# A nanobody against the C-terminal face of a LytTR domain

A phenylalanine ends the target chain, offering a binder both an aromatic ring and backbone groups for hydrogen bonding. The target is a LytTR family DNA-binding domain-containing protein from Flavobacteriaceae, and the binder was a nanobody (VHH).

Target sequence: MFVRSDRRMIKIDFNAIIYIESYSDYIKIHLANETITTREAISAIEAKLPKEQFIRIHRSYILSIANITSFTHEEITINNKSLPISRSYKKDVLNILEKF

Starting nanobody: QVQLVESGGGPVEAGGSLRLSCAASGRTLGILVMAWFRQAPGKEREFLSVLRRLSGRISIADSVKGRFTMSRDPAKITVYLQMNGLKPEDTAVYYCAAGRFGYDSLLRLESGYDDWGQGTQVTVSS

The predicted pose of the binder on its target:
């Protein structure tokens, strides 16, 4: 996937992405050792991601499924953080994660 | 950057049992599936079983169902294959595989897996 950051187009390998969050007017793409910031809507980023590898759990969060360590009915643990599953996403998220 | 090491193979008499282990090391967090395959001389690799990491679900090939079972160590990225009632036709190199994608259509195929161990020989004598 290519994103614009600091006036450059940066190639990001899907396998390198841990999770993506909306922060103010920016999207933060969290990799293992760095964070890439870009000015795009989270829905535009979501449309670029393979649906079999990534899951949107909240208006502000998209996660790499392979990088999830555990989940409950209310939260998903990723990168040593617990992120909420928003109420509107919950049914679909839990149904999807049960397949992995 | 994931390394898989199989162990527990060797010679065994027909009707006997073996337990294979596969330990994963390196960047293991990205693993969604771990599987066992085998390859008999002159044959293609045959799918045996797969574990889905998040749900803990296990699928076993019909050809070995009832004789082989798969399990995992809950504290480690380690999977096991318990093989009971071994037959000479079970003689093969047994491989552990790990994949970053959990596509149902690929789980029984070699192409569904990114990392492979070197294999462990199982030889079943009559």
């Amino acid at each position: 996937m290519f994103v614009r950051s600091d006036r450059r187009m940066i190639k990001i390998d899907f396998n390198a992405i841990i999770y993506i969050e909306s922060y103010s007017d920016y999207i933060k793409i969290h990799l293992a050792n760095e964070t890439i910031t870009t000015r795009e809507a989270i829905s535009a980023i979501e449309a670029k991601l393979p649906k079999e590898q990534f899951i949107r759990i909240h208006r502000s969060y998209i996660l790499s499924i392979a990088n999830i360590t555990s989940f409950t009915h209310e939260e998903i643990t990723i990168n040593n953080k617990s992120l909420p599953i928003s109420r509107s996403y919950k049914k679909d998220v839990l149904n999807i994660l049960e397949k992995f | 950057q994931v390394q898989l090491v199989e162990s527990g193979g060797g010679p065994v008499e027909a009707g006997g049992s073996l337990r294979l282990s596969c330990a994963a090391s390196g960047r293991t967090l990205g693993i969604l599936v771990m599987a066992w395959f085998r390859q008999a001389p002159g044959k293609e690799r045959e799918f045996l079983s797969v574990l889905r990491r998040l749900s803990g679900r296990i699928s076993i090939a019909d050809s070995v169902k009832g004789r082989f079972t798969m399990s995992r160590d809950p504290a480690k990225i380690t999977v096991y294959l318990q093989m009971n009632g071994l037959k000479p036709e079970d003689t093969a190199v047994y491989y552990c595989a790990a994949g970053r994608f959990g596509y149902d259509s690929l789980l029984r195929l070699e192409s569904g897996y990114d990392d492979w161990g070197q294999g462990t020989q199982v030889t079943v004598s009559s």

Every structure and change in binding described here was predicted by computation, not measured. Residues are numbered sequentially along each chain, without an antibody numbering scheme.

In the starting model, the nanobody's CDR2 loop lay against target Glu98, Lys99 and the terminal Phe100. CDR1 met the target around Ile65 to Asn67, and CDR3 reached target Glu52 and Gln53.

## The flanking loops, CDR3 and CDR1

The variant G102R+D104P was predicted to bind more strongly and became the best design so far. Binder Gly102 had grazed target Phe100, whereas the arginine grazed target Glu52, and neither residue at position 104 made a lasting contact. Elsewhere, binder Phe101 gained packing on target Phe100 and binder Arg57 a hydrogen bond to the backbone of target Glu98, while binder Tyr103 left target Glu52. Proline may have stiffened CDR3, but the two mutations were not separated.

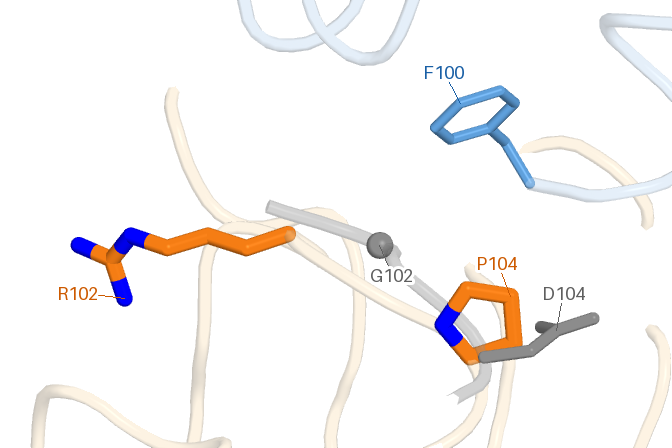
G102R+D104P near target Phe100, with old side chains in gray, new ones in orange and target residues in blue. Here and below, any dashes link polar atoms that lie close in one sampled model; only those that persist from model to model count as bonds in the text.

Adding L29F+R100L weakened predicted binding, and the pair was dropped. Binder Phe29 rested on target Asn67 just as leucine had. Binder Arg100 had brushed target Asn15 and Ala66, and Leu100 brushed only the alanine. The new backbone hydrogen bond from binder Arg57 also disappeared, and either mutation could have been responsible.

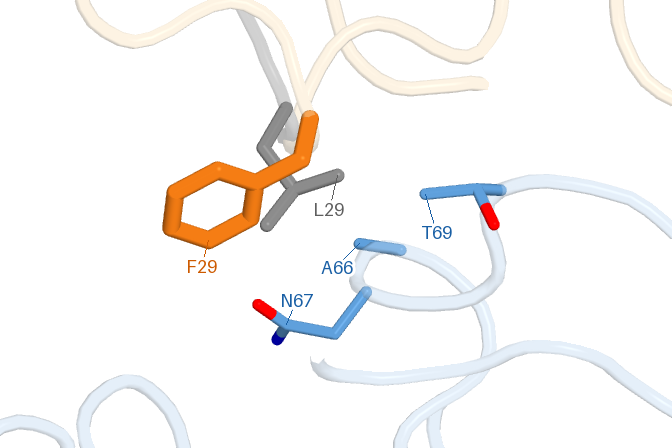
L29F beside target Ala66, Asn67 and Thr69.

V33P, in CDR1, was predicted to strengthen binding and was carried forward. Neither valine nor proline held a contact with the target, but the nanobody shifted. Binder Leu29 left target Asn67, and binder Leu32 left target Ile65 and Ala66. In exchange, binder Arg52 settled against target Lys99, binder Phe101 reached target Ala66, and binder Arg53 hydrogen-bonded to the backbone of target Ile65. Proline restricts the backbone, so it probably acted through loop shape.

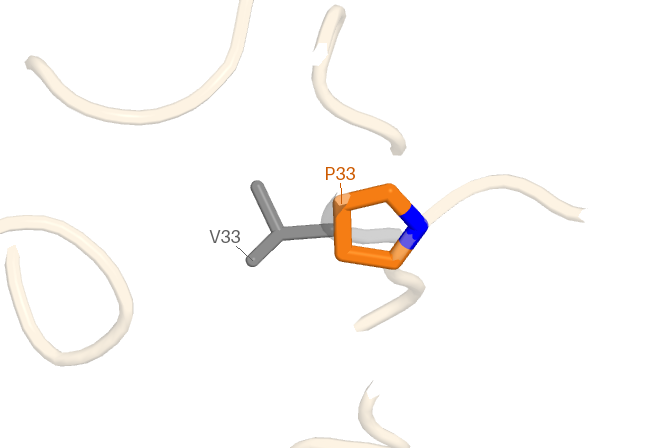
V33P, with no target residue near enough to draw.

With I31S, predicted binding was essentially unchanged, and isoleucine stayed. Neither side chain at this CDR1 position engaged the target, which may explain the tolerance.

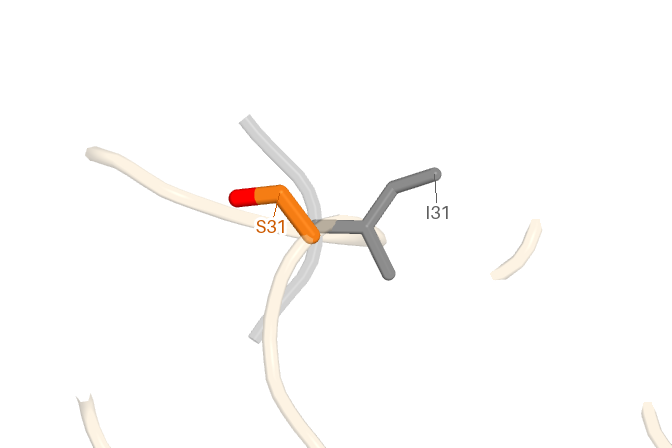
I31S, with no target residue within drawing range.

## CDR2 and CDR3 around the target's C-terminus

The L54A variant was expected to be a much weaker binder. In the best design so far, binder Leu54 nestled among target Ile68, Phe71 and Phe100, and its backbone hydrogen-bonded to that of Phe100. With alanine, no reliable binding arrangement emerged. A methyl group was probably too small to reach across this hydrophobic patch.

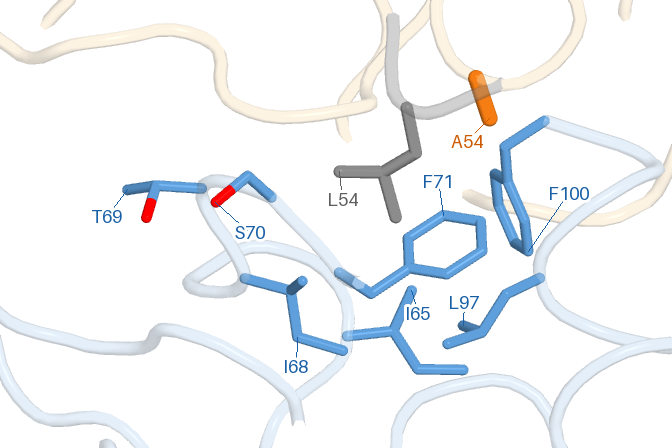
L54A among target Ile65, Ile68, Phe71, Leu97 and Phe100.

Predicted binding was also far weaker for S55A+Y103Q, which could not be placed on the target with confidence. Binder Ser55 had lain against target Glu98 and hydrogen-bonded to the backbones of Glu98 and Phe100. Binder Tyr103, in the shifted complex, had touched target Glu52 and hydrogen-bonded to Gln53. The serine hydroxyl and the aromatic ring vanished together, so their costs could not be told apart.

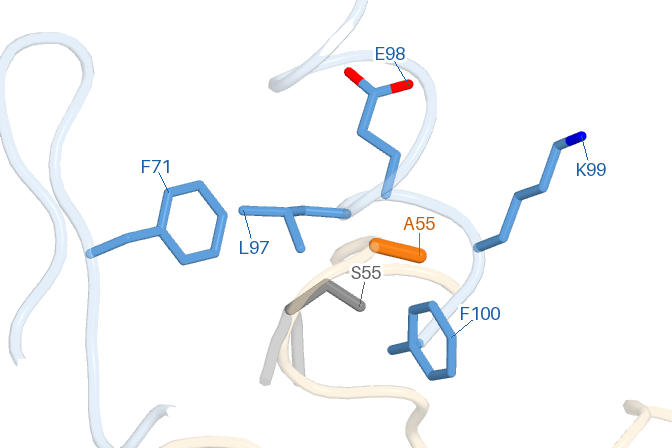
S55A near target Phe71 and Leu97 to Phe100.

R102G+P104G was predicted to weaken binding. Binder position 102 only skimmed target Phe100, before and after. Binder Pro104 had by now come to rest on target Lys99 and Phe100, and glycine traded that packing for a backbone hydrogen bond with Lys99. Binder Tyr103 also lost its packing on target Gln53. The glycines may have loosened CDR3 by more than the new bond could repay.

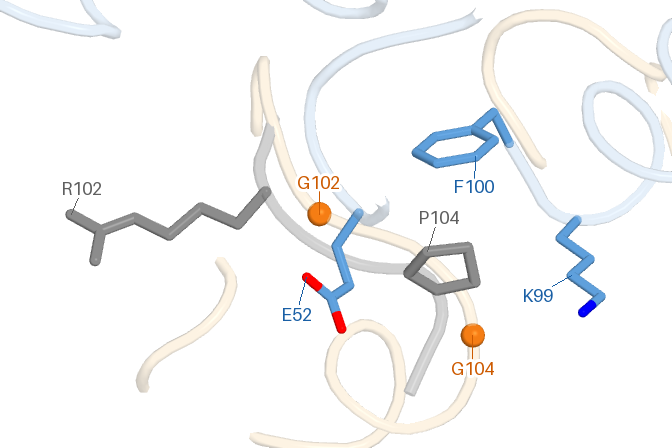
R102G+P104G with target Glu52, Lys99 and Phe100.

The R53Y variant was expected to be a weaker binder. Binder Arg53 had lain on target Ala66 and hydrogen-bonded to the backbones of Ile65 and Ile68, whereas tyrosine leaned on target Phe100. Arginine's guanidinium group suits exposed backbone carbonyls, and the ring's packing apparently did not make up for it.

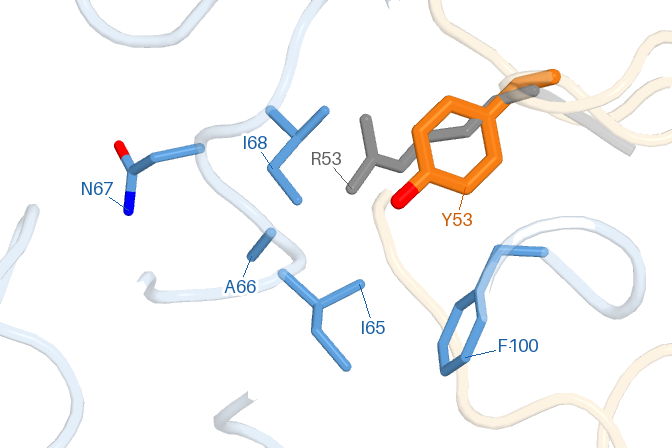
R53Y beside target Ile65 to Ile68 and Phe100.

S55G made predicted binding much weaker and left the complex uncertain. This mutation isolated binder Ser55, which had bonded to the backbone at the target's end. Glycine lacks the hydroxyl and adds flexibility. The earlier alanine variant also lacked that hydroxyl, making its loss a plausible shared cause.

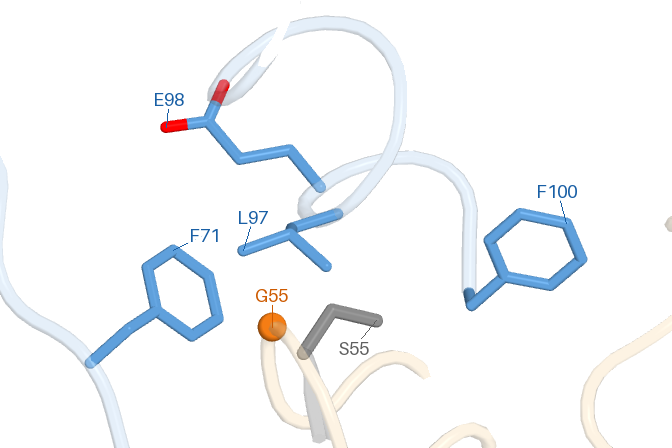
S55G near target Phe71, Leu97, Glu98 and Phe100.

R53N+Y103F was predicted to weaken binding greatly, and no dependable structure resulted. Asparagine was probably too short to reach the target backbone as binder Arg53 had. Phenylalanine kept the ring of binder Tyr103 but lacked the hydroxyl, its likely link to target Gln53. Neither mutation was tested alone.

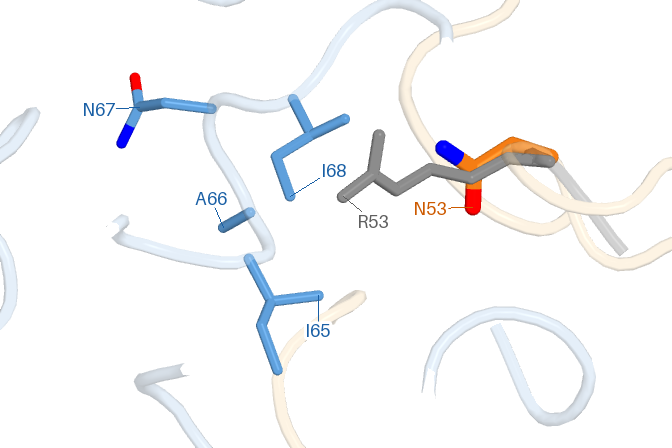
R53N facing target Ile65, Ala66, Asn67 and Ile68.

For L54I+P104Y, predicted binding was far weaker, with no trustworthy placement. Binder Leu54 and Pro104 had both pressed on target Phe100. Isoleucine branches closer to the backbone than leucine, and tyrosine is bulkier than proline and frees the backbone, so either could have spoiled the fit.

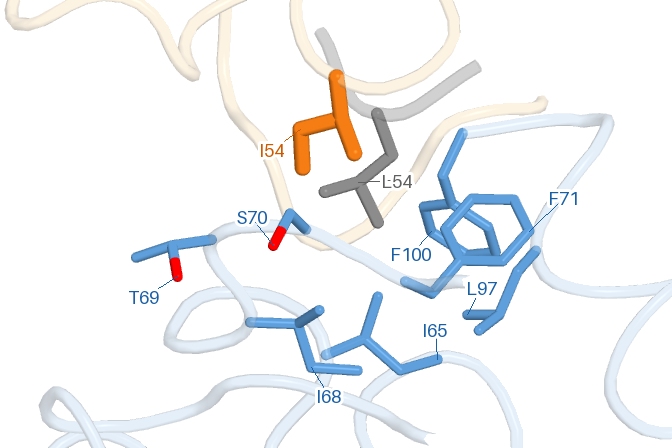
L54I laid onto the earlier design's pose, near target Ile68, Phe71, Leu97 and Phe100.

L54W+P104W was likewise expected to be a much weaker binder, and its position was unresolved. Tryptophan might have crowded the hydrophobic patch, the surface at target Lys99, or both. More hydrophobic bulk was apparently no substitute for shape.

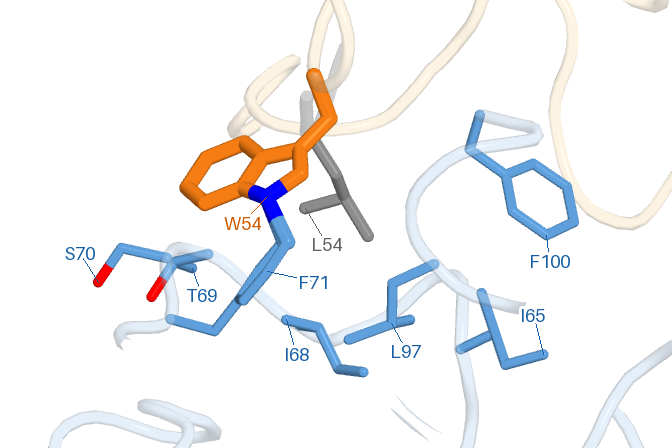
L54W among target Ile65, Ile68, Phe71, Leu97 and Phe100.

## The charged rim at target Glu98 and Lys99

R57F was predicted to weaken binding sharply. Binder Arg57 had lain along target Glu98 and formed a salt bridge with it. The variant gave no convincing complex, plausibly because a phenyl ring offers a carboxylate neither a positive charge nor a conventional hydrogen bond.

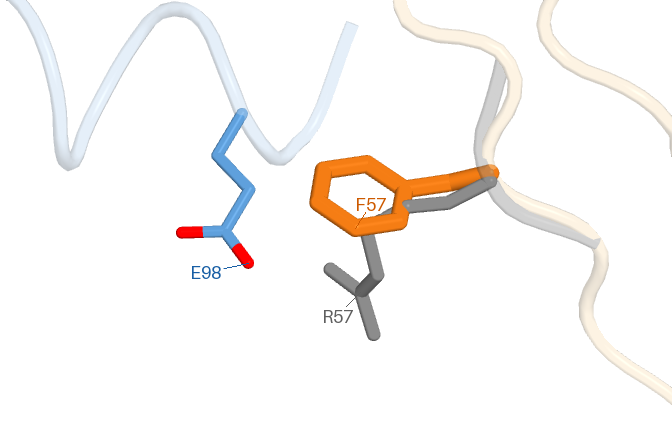
R57F laid onto the earlier design's pose, beside target Glu98.

With P104E, predicted binding was much weaker, and again the nanobody could not be reliably placed. Glutamate might have seemed a partner for target Lys99, but it replaced the compact ring that had rested on that lysine and on target Phe100. Together with the other residues tried here, this suggested that proline's shape and rigidity mattered. The best design so far still carried only V33P+G102R+D104P.

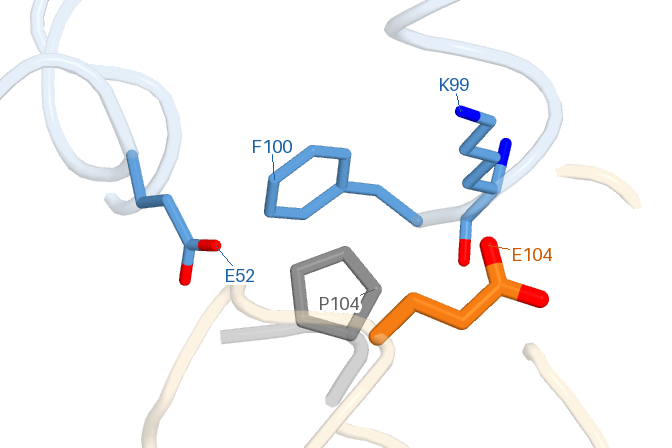
P104E laid onto the earlier design's pose, with target Glu52, Lys99 and Phe100.

## CDR1 and the surface at target Ile65 and Ala66

The L29S variant was expected to be a stronger binder and became the best design so far. Binder Leu29 had already left the target, and serine made no lasting contact either. Binder Arg53 even lost its hydrogen bond to the backbone of target Ile65. The contacts did not explain the gain.

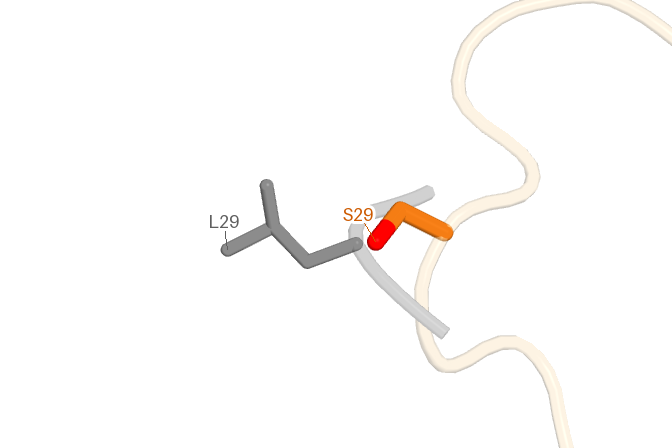
L29S, with the old binder laid onto the new pose and no target residue near enough to draw.

Adding I31S+F101I weakened predicted binding, and the pair was not kept. Binder position 31 stayed clear of the target. Binder Phe101 had spanned target Ile65, Ala66 and Phe100, whereas isoleucine only grazed Phe100, and binder Tyr103 lost its packing there too. Binder Arg53 regained its bond to target Ile65, and binder Arg53 and Arg100 gained packing on target Ala66, without offsetting the loss. Since I31S alone had been neutral in an earlier design, the missing ring was the likelier cause.

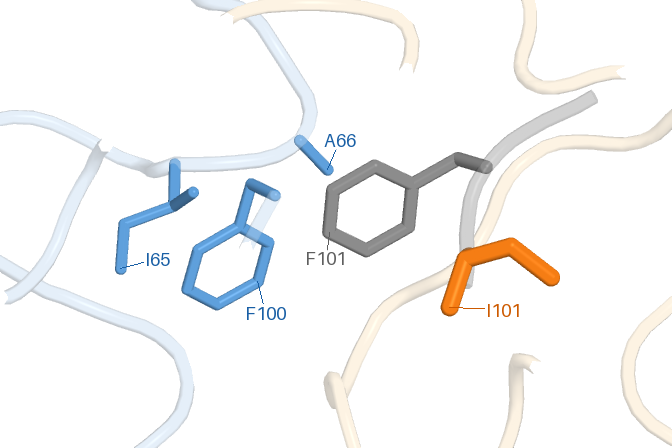
F101I against target Ile65, Ala66 and Phe100.

## The interface as a whole

The best design overall carried L29S+V33P+G102R+D104P. Its predicted binding was much stronger than that of the starting nanobody, and its interface was modelled with moderate confidence.

Final nanobody: QVQLVESGGGPVEAGGSLRLSCAASGRTSGILPMAWFRQAPGKEREFLSVLRRLSGRISIADSVKGRFTMSRDPAKITVYLQMNGLKPEDTAVYYCAAGRFRYPSLLRLESGYDDWGQGTQVTVSS

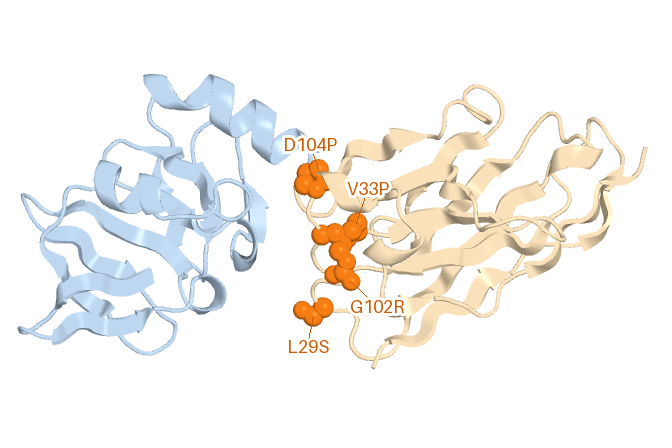
The final complex, with the target in pale blue, the binder in pale orange and side chains that differ from the start as orange spheres.

The predictions favored a binder that surrounded target Phe100 with CDR2 and CDR3. In CDR2, that meant leucine at 54 for the hydrophobic patch, a small hydroxyl side chain at 55 for the terminal backbone, and arginine at 57 beside target Glu98. Binder Arg52 contacted target Lys99 and Phe100 but was never varied. Arginine was preferred at 53, although it was not among the final contacts.

In CDR3, the predictions favored an aromatic ring at 101 and proline at 104, with Tyr103, never changed alone, covering target Glu52, Gln53 and Phe100. In CDR1, Ser29 and Pro33 were favored without steady target contact. The changes to avoid were shrinking binder Leu54, removing the Ser55 hydroxyl, placing aromatic rings at 53 or 57, and giving up Pro104.